Q: The target is a RING-type E3 ubiquitin transferase from Emiliania huxleyi: PELLEQLQCPLSLDFMKDPVMAASGQTYERAAIEKWLAMGKRTDPMSGQQLEHTDLVPNVLVRSL

The starting nanobody, numbered sequentially rather than by an antibody scheme, is: QVQLAETGGGLVQPGGARTLSCAASESVASFLAMGWYRQAPGKPRELVAEIFKSGFLNYGDSLKGRFTISRDNAANTVNLQMNNLAPEDTALYYCNAVSFSARDAREYWGQGTQVTVSS

Backbone model:
């Protein structure tokens, strides 16, 4: 149950097909975090932490699960 | 459809204080984030403050600690307390709310309330 929750995107609440890590270290579904950033936001949407950059890095560990 | 309504704008003397309120048609605690933006004539819109569902707060860089955002669940408002106002704070202030669901991500804006700091 806890592992399954880690496979879900905290924004979309769906299982992640393309998990990516934001500058904050938090992992999201790519499409969900891209929508947040497209609104002009520069903070982590779950924590409010300021993002140092908007680059998204594939989370290969989560993807392999 | 989410409706946001700003109140509290008007004319303020330099050094004065003012509280803006944003009432929402849905629970203010249900949004991922709510916040305030402002736009002065000839300038781009800029972030003033945001409050996240988690309770975390984010402030725009230029405010120097003069502004405070809070959420009032009982009144169903998100409020911006503005202190030590100066002419450069003159702007149209907008309420913003962001909601996310499994299939929908929406950003909502109010109509704005004008704050004018006299010289």
């Amino acid at each position: 149950p806890e592992l399954l929750e880690q496979l879900q995107c905290p924004l979309s609440l769906d299982f992640m097909k393309d998990p990516v890590m934001a500058a904050s270290g938090q992992t999201y579904e790519r499409a969900a975090i891209e929508k947040w950033l497209a609104m002009g936001k520069r903070t982590d949407p779950m924590s409010g932490q300021q993002l140092e950059h908007t680059d998204l890095v594939p989370n290969v560990l989560v993807r392999s699960l | 459809q989410v409706q946001l309504a700003e109140t509290g704008g008007g004319l303020v003397q330099p050094g004065g204080a003012r509280t803006l309120s944003c009432a929402a048609s849905e629970s203010v605690a249900s949004f991922l984030a709510m916040g305030w933006y402002r736009q002065a004539p000839g300038k781009p819109r800029e972030l003033v403050a945001e409050i996240f569902k988690s309770g975390f707060l984010n402030y725009g860089d230029s405010l120097k600690g003069r502004f405070t955002i809070s959420r009032d669940n009982a009144a169903n408002t998100v409020n911006l307390q503005m202190n030590n106002l100066a002419p450069e704070d003159t702007a149209l202030y907008y309420c913003n709310a962001v909601s996310f669901s499994a299939r929908d991500a929406r950003e909502y804006w109010g109509q704005g309330t004008q704050v004018t700091v006299s010289s």

A: All structures and effects on binding here are computed predictions, not measurements.

Q: Binder V98 rests on target W36 and M39, while binder A102 grazes target S12 and D14. How would affinity compare with V98I/A102V?

A: It is predicted to be lower than for the starting design, our reference. The mutant has no reliable pose, but the larger isoleucine may fit poorly against target W36.

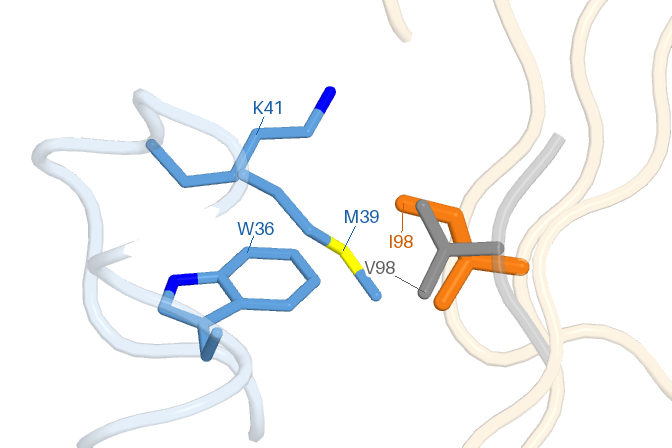
V98I beside target W36, M39 and K41, with the old side chain gray, the new one orange and target residues blue. These views use one predicted model apiece and draw its polar contacts as dashes; only those that persist from model to model count as bonds in the text.

Q: Binder N96 hydrogen-bonds to target K41, and binder E107 forms a salt bridge with that lysine and touches target M39. Gain, loss or no change from N96R/E107M?

A: A large predicted loss, with no dependable pose. Removing an acid and adding a positive charge beside the lysine probably turns attraction into repulsion.

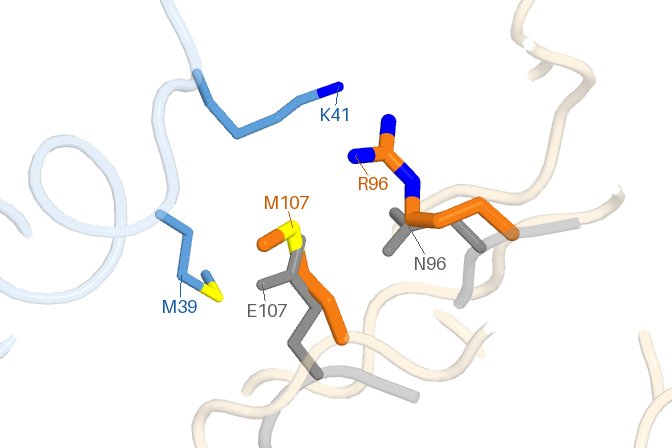
N96R/E107M near target M39 and K41.

Q: Binder F52 contacts target W36, T43, P45 and G48, and binder N58 also meets T43. Does F52G/N58Y/E107Y, which replaces that same acid, favor binding?

A: It is predicted to disfavor binding, and the placement is uncertain. Losing the broadly packed ring is a plausible cause, though the three substitutions cannot be separated.

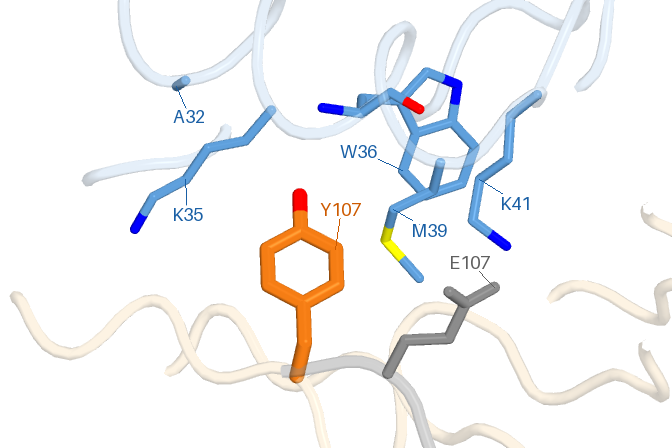
E107Y with target K35, W36, M39 and K41.

Q: In CDR1, binder L32 lies against target L11, W36 and P45; in CDR3, R106 brushes target M39. Can I order L32I/R106N without worrying about losing binding?

A: Binding is expected to improve, and this becomes the reference. Binder I32 meets target W36, P45 and M46, while N106 still skims target M39. Binder D104 gains a salt bridge to target K35, and binder N58 loosens from target T43. Isoleucine's shape may suit the hydrophobic patch, or dropping a positive charge near the target's lysines may help.

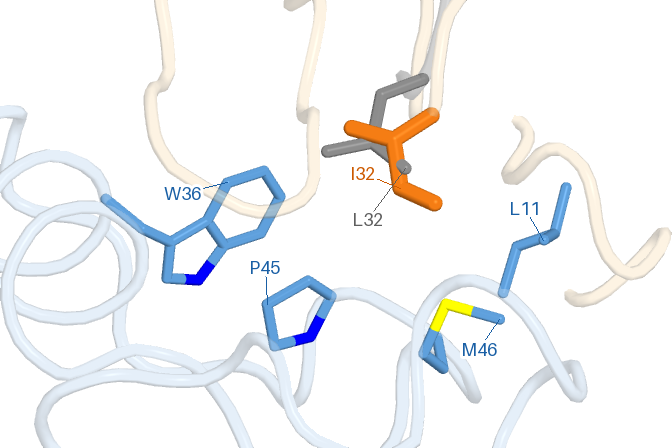
L32I among target L11, W36, P45 and M46.

Q: Binder A33 grazes target W36, binder S54 hydrogen-bonds to the target M46 backbone, and binder F56 covers target S47 and G48. Is A33L/S54D/F56I a stronger binder?

A: No, it is predicted to be much weaker, without a trustworthy pose. Leucine may crowd the tryptophan, aspartate cannot donate serine's hydrogen bond, and isoleucine lacks a flat ring.

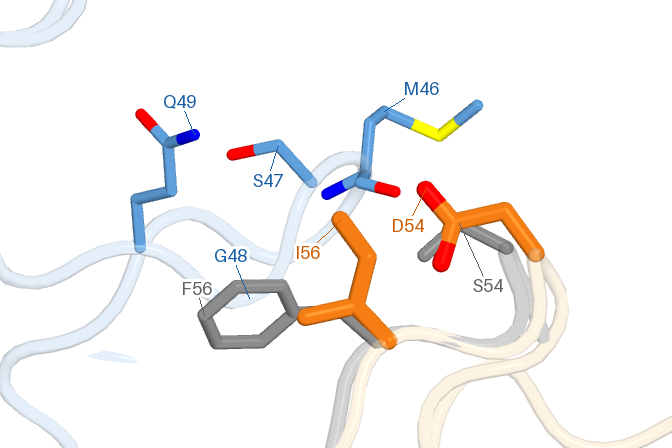
S54D/F56I laid onto the reference pose, beside target M46, S47, G48 and Q49.

Q: Binder F100, in CDR3, nestles among target Y28, A32, I33, W36 and P45. Imagine changing it along with F56, as F56L/F100G. How does affinity compare?

A: Predicted affinity is far below the reference, and no convincing pose emerges. Glycine presumably leaves that hydrophobic hollow empty, and losing the other ring may add to the cost.

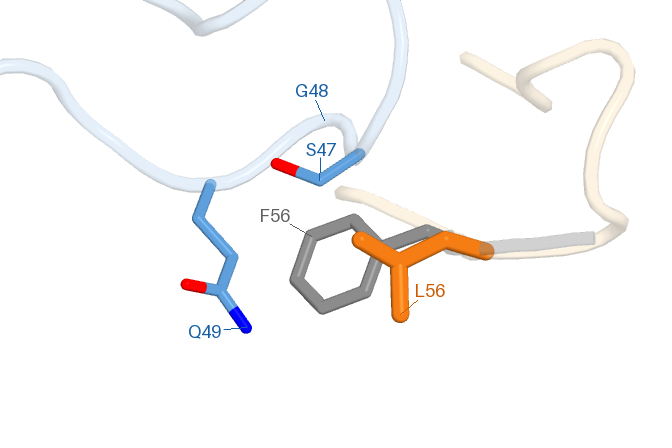
F56L superimposed on the reference pose, near target S47, G48 and Q49.

Q: A33V/S54N revisits the light touch on target W36 and the bond to the target M46 backbone. Gain, loss or no change?

A: A predicted gain, so both carry forward. Binder V33 now packs against target W36, and binder N54 hydrogen-bonds to the backbones of target M46 and S47. Valine probably fills a small gap while the longer amide reaches further along the loop; either could be responsible.

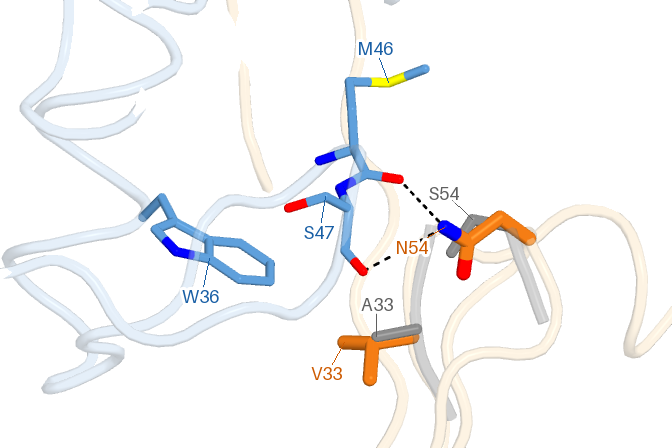
A33V/S54N with target W36, M46 and S47.

Q: Binder F56 now lies over target G48 and Q49, and binder A105 skims target A32, K35, W36 and M39. Does F56N/A105G help or hinder binding?

A: It hinders binding in the prediction. Binder N56 hydrogen-bonds to the target S47 backbone, and G105 only grazes target K35 and M39. Binder E107 regains its salt bridge to target K41, but binder F100 leaves target P45. The polar gains apparently fail to repay the lost packing.

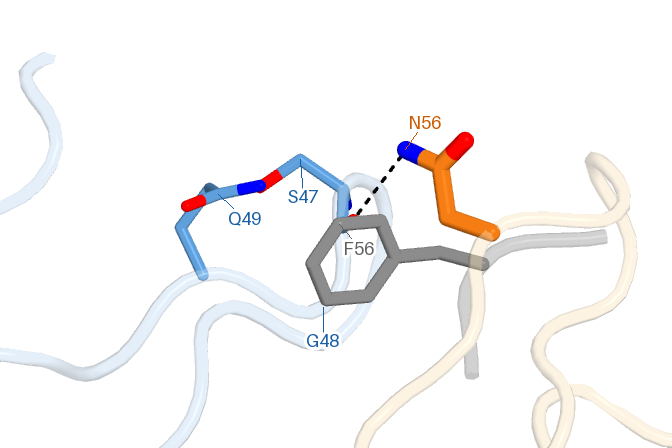
F56N beside target S47, G48 and Q49.

Q: Binder N54 holds the target M46 and S47 backbone, V98 sits on target W36 and M39, and S101 brushes target L11 and A32. Is N54D/V98G/S101R safe to order?

A: No, binding is expected to drop sharply. The pose is unresolved, but the likely costs are a missing hydrogen-bond donor and a cavity beside target W36.

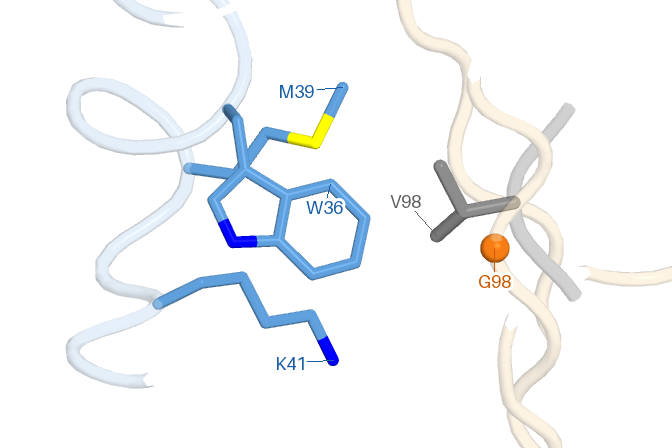
V98G near target W36, M39 and K41.

Q: Binder K53 has no lasting target contact, whereas F56 covers target G48 and Q49. Does K53R/F56N bind more strongly?

A: No, it is modelled as far weaker. Binder R53 finds no steady partner, N56 bonds to the target S47 backbone, and F100 again leaves target P45. Losing the ring probably hurts, but the contacts do not explain why this drop is so large.

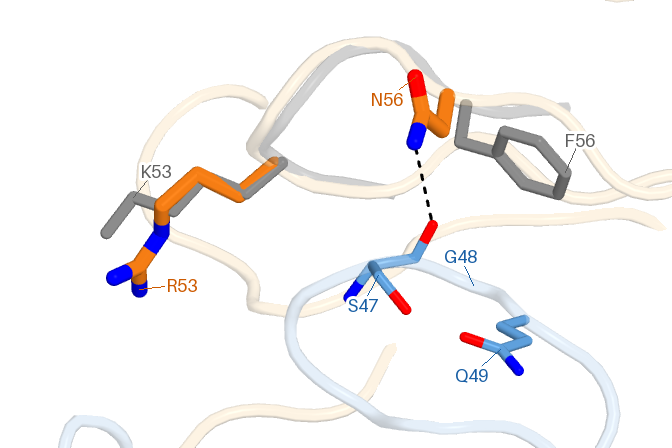
K53R/F56N with target S47, G48 and Q49.

Q: Binder A102 lightly touches target S12 and E29. Pairing it with the same ring replacement gives F56N/A102R. How would that compare?

A: Its computed affinity is lower than the reference. Binder R102 forms a salt bridge with target D14, while binder N56 and N58 hydrogen-bond to target S47 and Q50, respectively. Once more, added polar contacts seem a poor trade for aromatic packing.

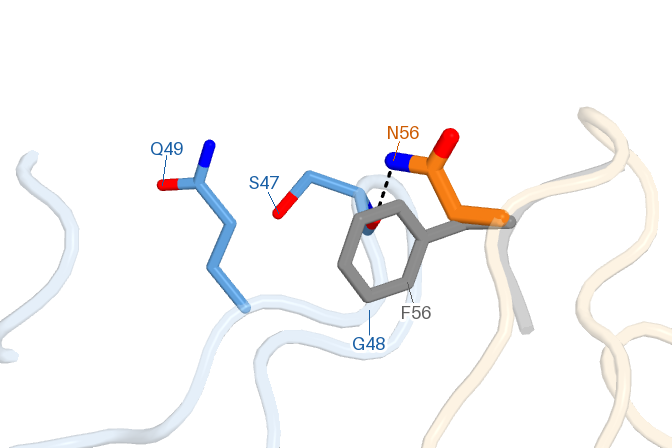
F56N against target S47, G48 and Q49.

Q: F56Y/N106A alters the ring on target G48 and Q49 and the amide grazing target M39. Gain, loss or neither?

A: A predicted loss. Both new side chains keep the old contacts, so these offer no explanation. Even adding a hydroxyl may carry a cost, though N106A could equally be the cause.

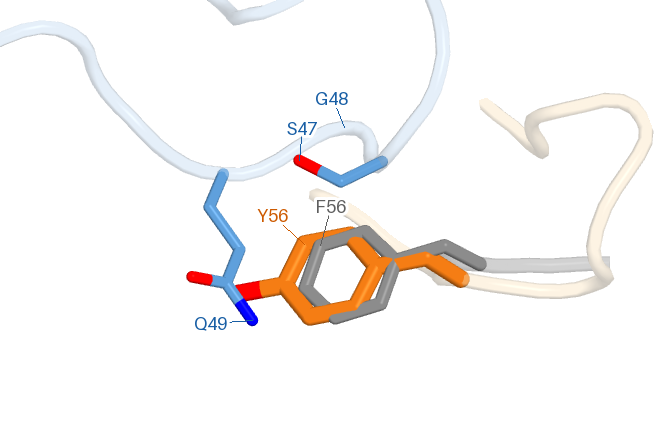
F56Y near target S47, G48 and Q49.

Q: Binder N54 bonds to the target M46 and S47 backbone, and F100 now contacts target L11, A32, W36 and P45. Does N54V/F100L favor binding?

A: It is predicted to disfavor it heavily. Binder V54 merely rests on target M46, L100 keeps only target L11, and F56 loses target Q49. Valine's side chain cannot hydrogen-bond and leucine covers less surface, so two anchors probably weaken together.

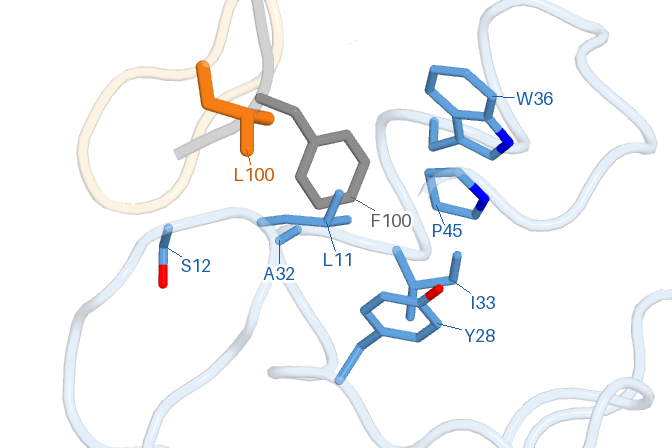
F100L among target L11, A32, W36 and P45.

Q: Binder N58 only brushes target T43. Could I order N58H/F100L, with that same ring replaced, and keep binding?

A: No, expect binding to drop. Binder H58 grazes target T43 and Q50, while L100 retains target L11, W36 and P45 but loses A32. Leucine likely fills this hollow less completely than phenylalanine.

Q: And if the change at binder N58 is instead part of F52K/N58T/A105D?

A: That mutant comes first in the sequence of trials, between the two F100L mutants, and shares their reference. Binder F52 lies on target W36, T43, P45 and G48, and A105 skims the target helix. Predicted binding is much weaker, with no settled pose, plausibly because lysine puts a charge into a largely nonpolar contact.

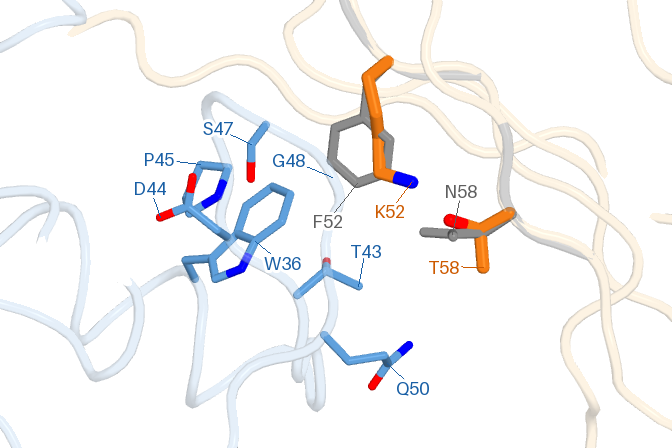
F52K/N58T laid onto the reference pose, near target W36, T43, P45 and G48.

Q: So N58H/F100L, which follows it, also leaves the reference unchanged?

A: Yes, its predicted affinity is lower, so neither substitution carries forward.

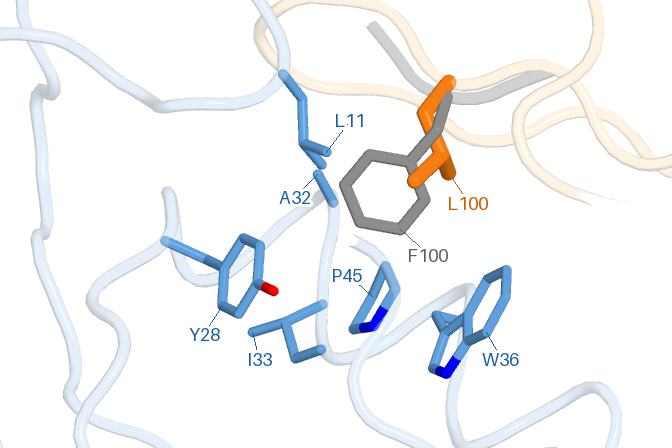
F100L with target L11, A32, W36 and P45.

Q: Binder S101 grazes target L11 and A32, and F56 covers target G48 and Q49. How would F56V/S101N compare?

A: Modelled affinity falls below the reference. Binder V56 reaches only target G48, N101 has no lasting contact, and F100 loses target P45. Valine looks too short to span the loop, suggesting that hydrophobicity alone is insufficient.

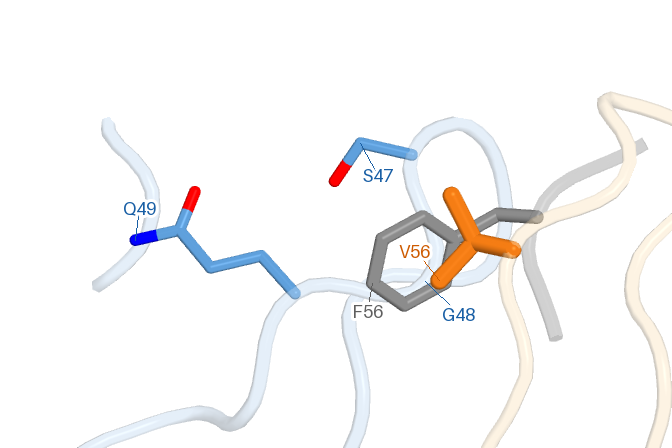
F56V beside target S47, G48 and Q49.

Q: Binder L57 has no steady contact, A102 brushes target S12 and E29, and A105 skims the helix around target W36. Gain, loss or no change from L57A/A102R/A105G?

A: A predicted gain, making this the reference. None of the new residues steadily touches the target, but the pose shifts. Binder F100 trades target P45 for K35 and M39, and binder S101 reaches target L13. Binder R103 escapes the like charge of target K17, while binder N96 loses its bond to target K41. The benefit seems indirect and cannot be assigned to one substitution.

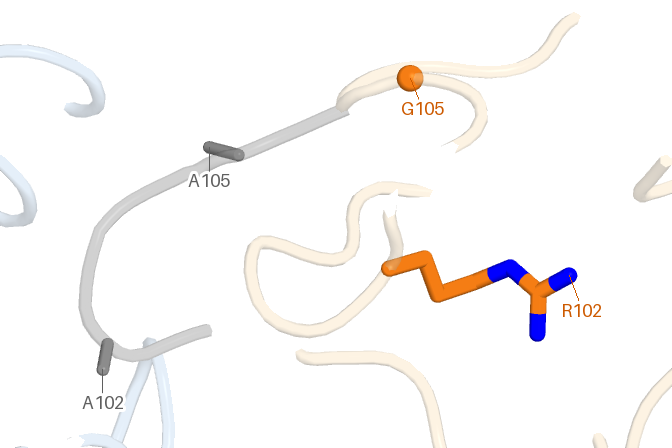
A102R/A105G with the old binder laid onto the new pose and no target residue close enough to draw.

Q: Binder N58 now bonds to the target G48 backbone, F100 contacts target L11, A32, K35, W36 and M39, and S101 meets target L13. Does N58G/F100M/S101T favor binding?

A: The prediction goes against it. Binder G58 loses the bond and M100 loses target A32 and M39, although T101 adds target S12. Flexible methionine is probably an incomplete substitute for the ring, and the missing bond may matter too.

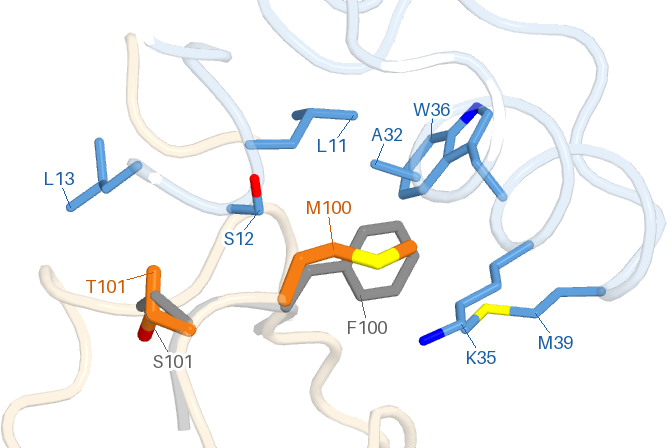
F100M/S101T among target L11, S12, L13, K35 and W36.

Q: Binder F56 still covers target G48 and Q49, while G105 has no stable contact. Can I order F56N/G105A without losing binding?

A: No, predicted binding drops. Binder N56 bonds to the target S47 backbone, A105 and R103 engage target K35, and E107 pairs with target K41. However, binder F100 loses target K35 and M39, and S101 loses target L13. Lost packing again seems to outweigh the additions.

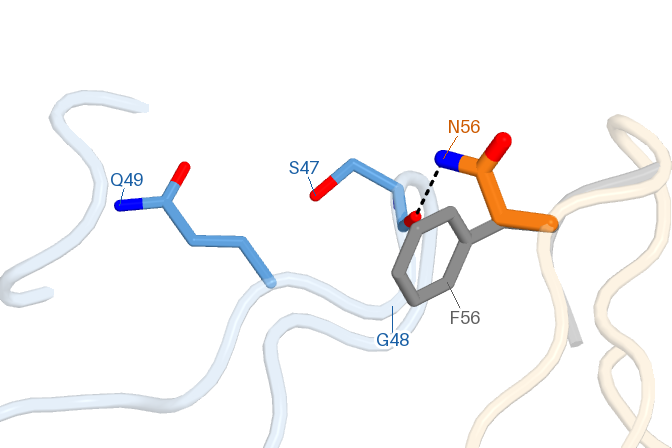
F56N with target S47, G48 and Q49.

Q: Which design is best overall?

A: The one carrying L32I/A33V/S54N/L57A/A102R/A105G/R106N, predicted to bind far better than the start, with a confidently modelled interface: QVQLAETGGGLVQPGGARTLSCAASESVASFIVMGWYRQAPGKPRELVAEIFKNGFANYGDSLKGRFTISRDNAANTVNLQMNNLAPEDTALYYCNAVSFSRRDGNEYWGQGTQVTVSS

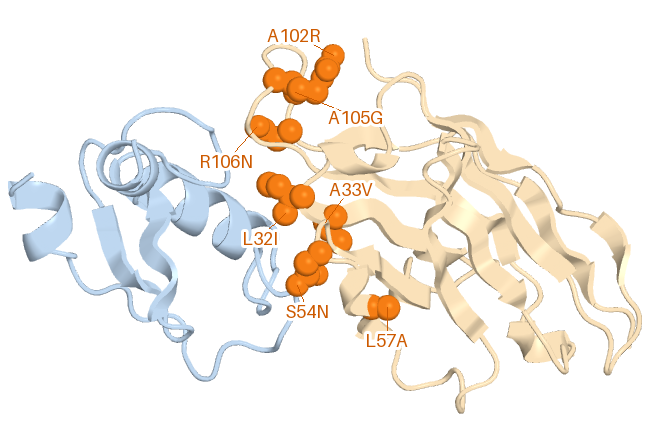
The final complex, with the target pale blue, the binder pale orange and side chains that differ from the start as orange spheres.

Q: What does this target want from a binder?

A: The predictions favor close hydrophobic packing around target W36, from branched side chains at binder 32, 33 and 98 and phenylalanines at 52 and 100. Along the target loop from M46 to Q49, they favor phenylalanine at binder 56, flanked by asparagines at 54 and 58 that hydrogen-bond to the target backbone. Binder Y37 supplies a hydrogen bond to target K41.

They disfavor mutants that replace any of those three phenylalanines, put aspartate or valine at binder 54, or bring positive charge beside target K41. Because every mutant combines substitutions, these preferences for individual positions remain inferences.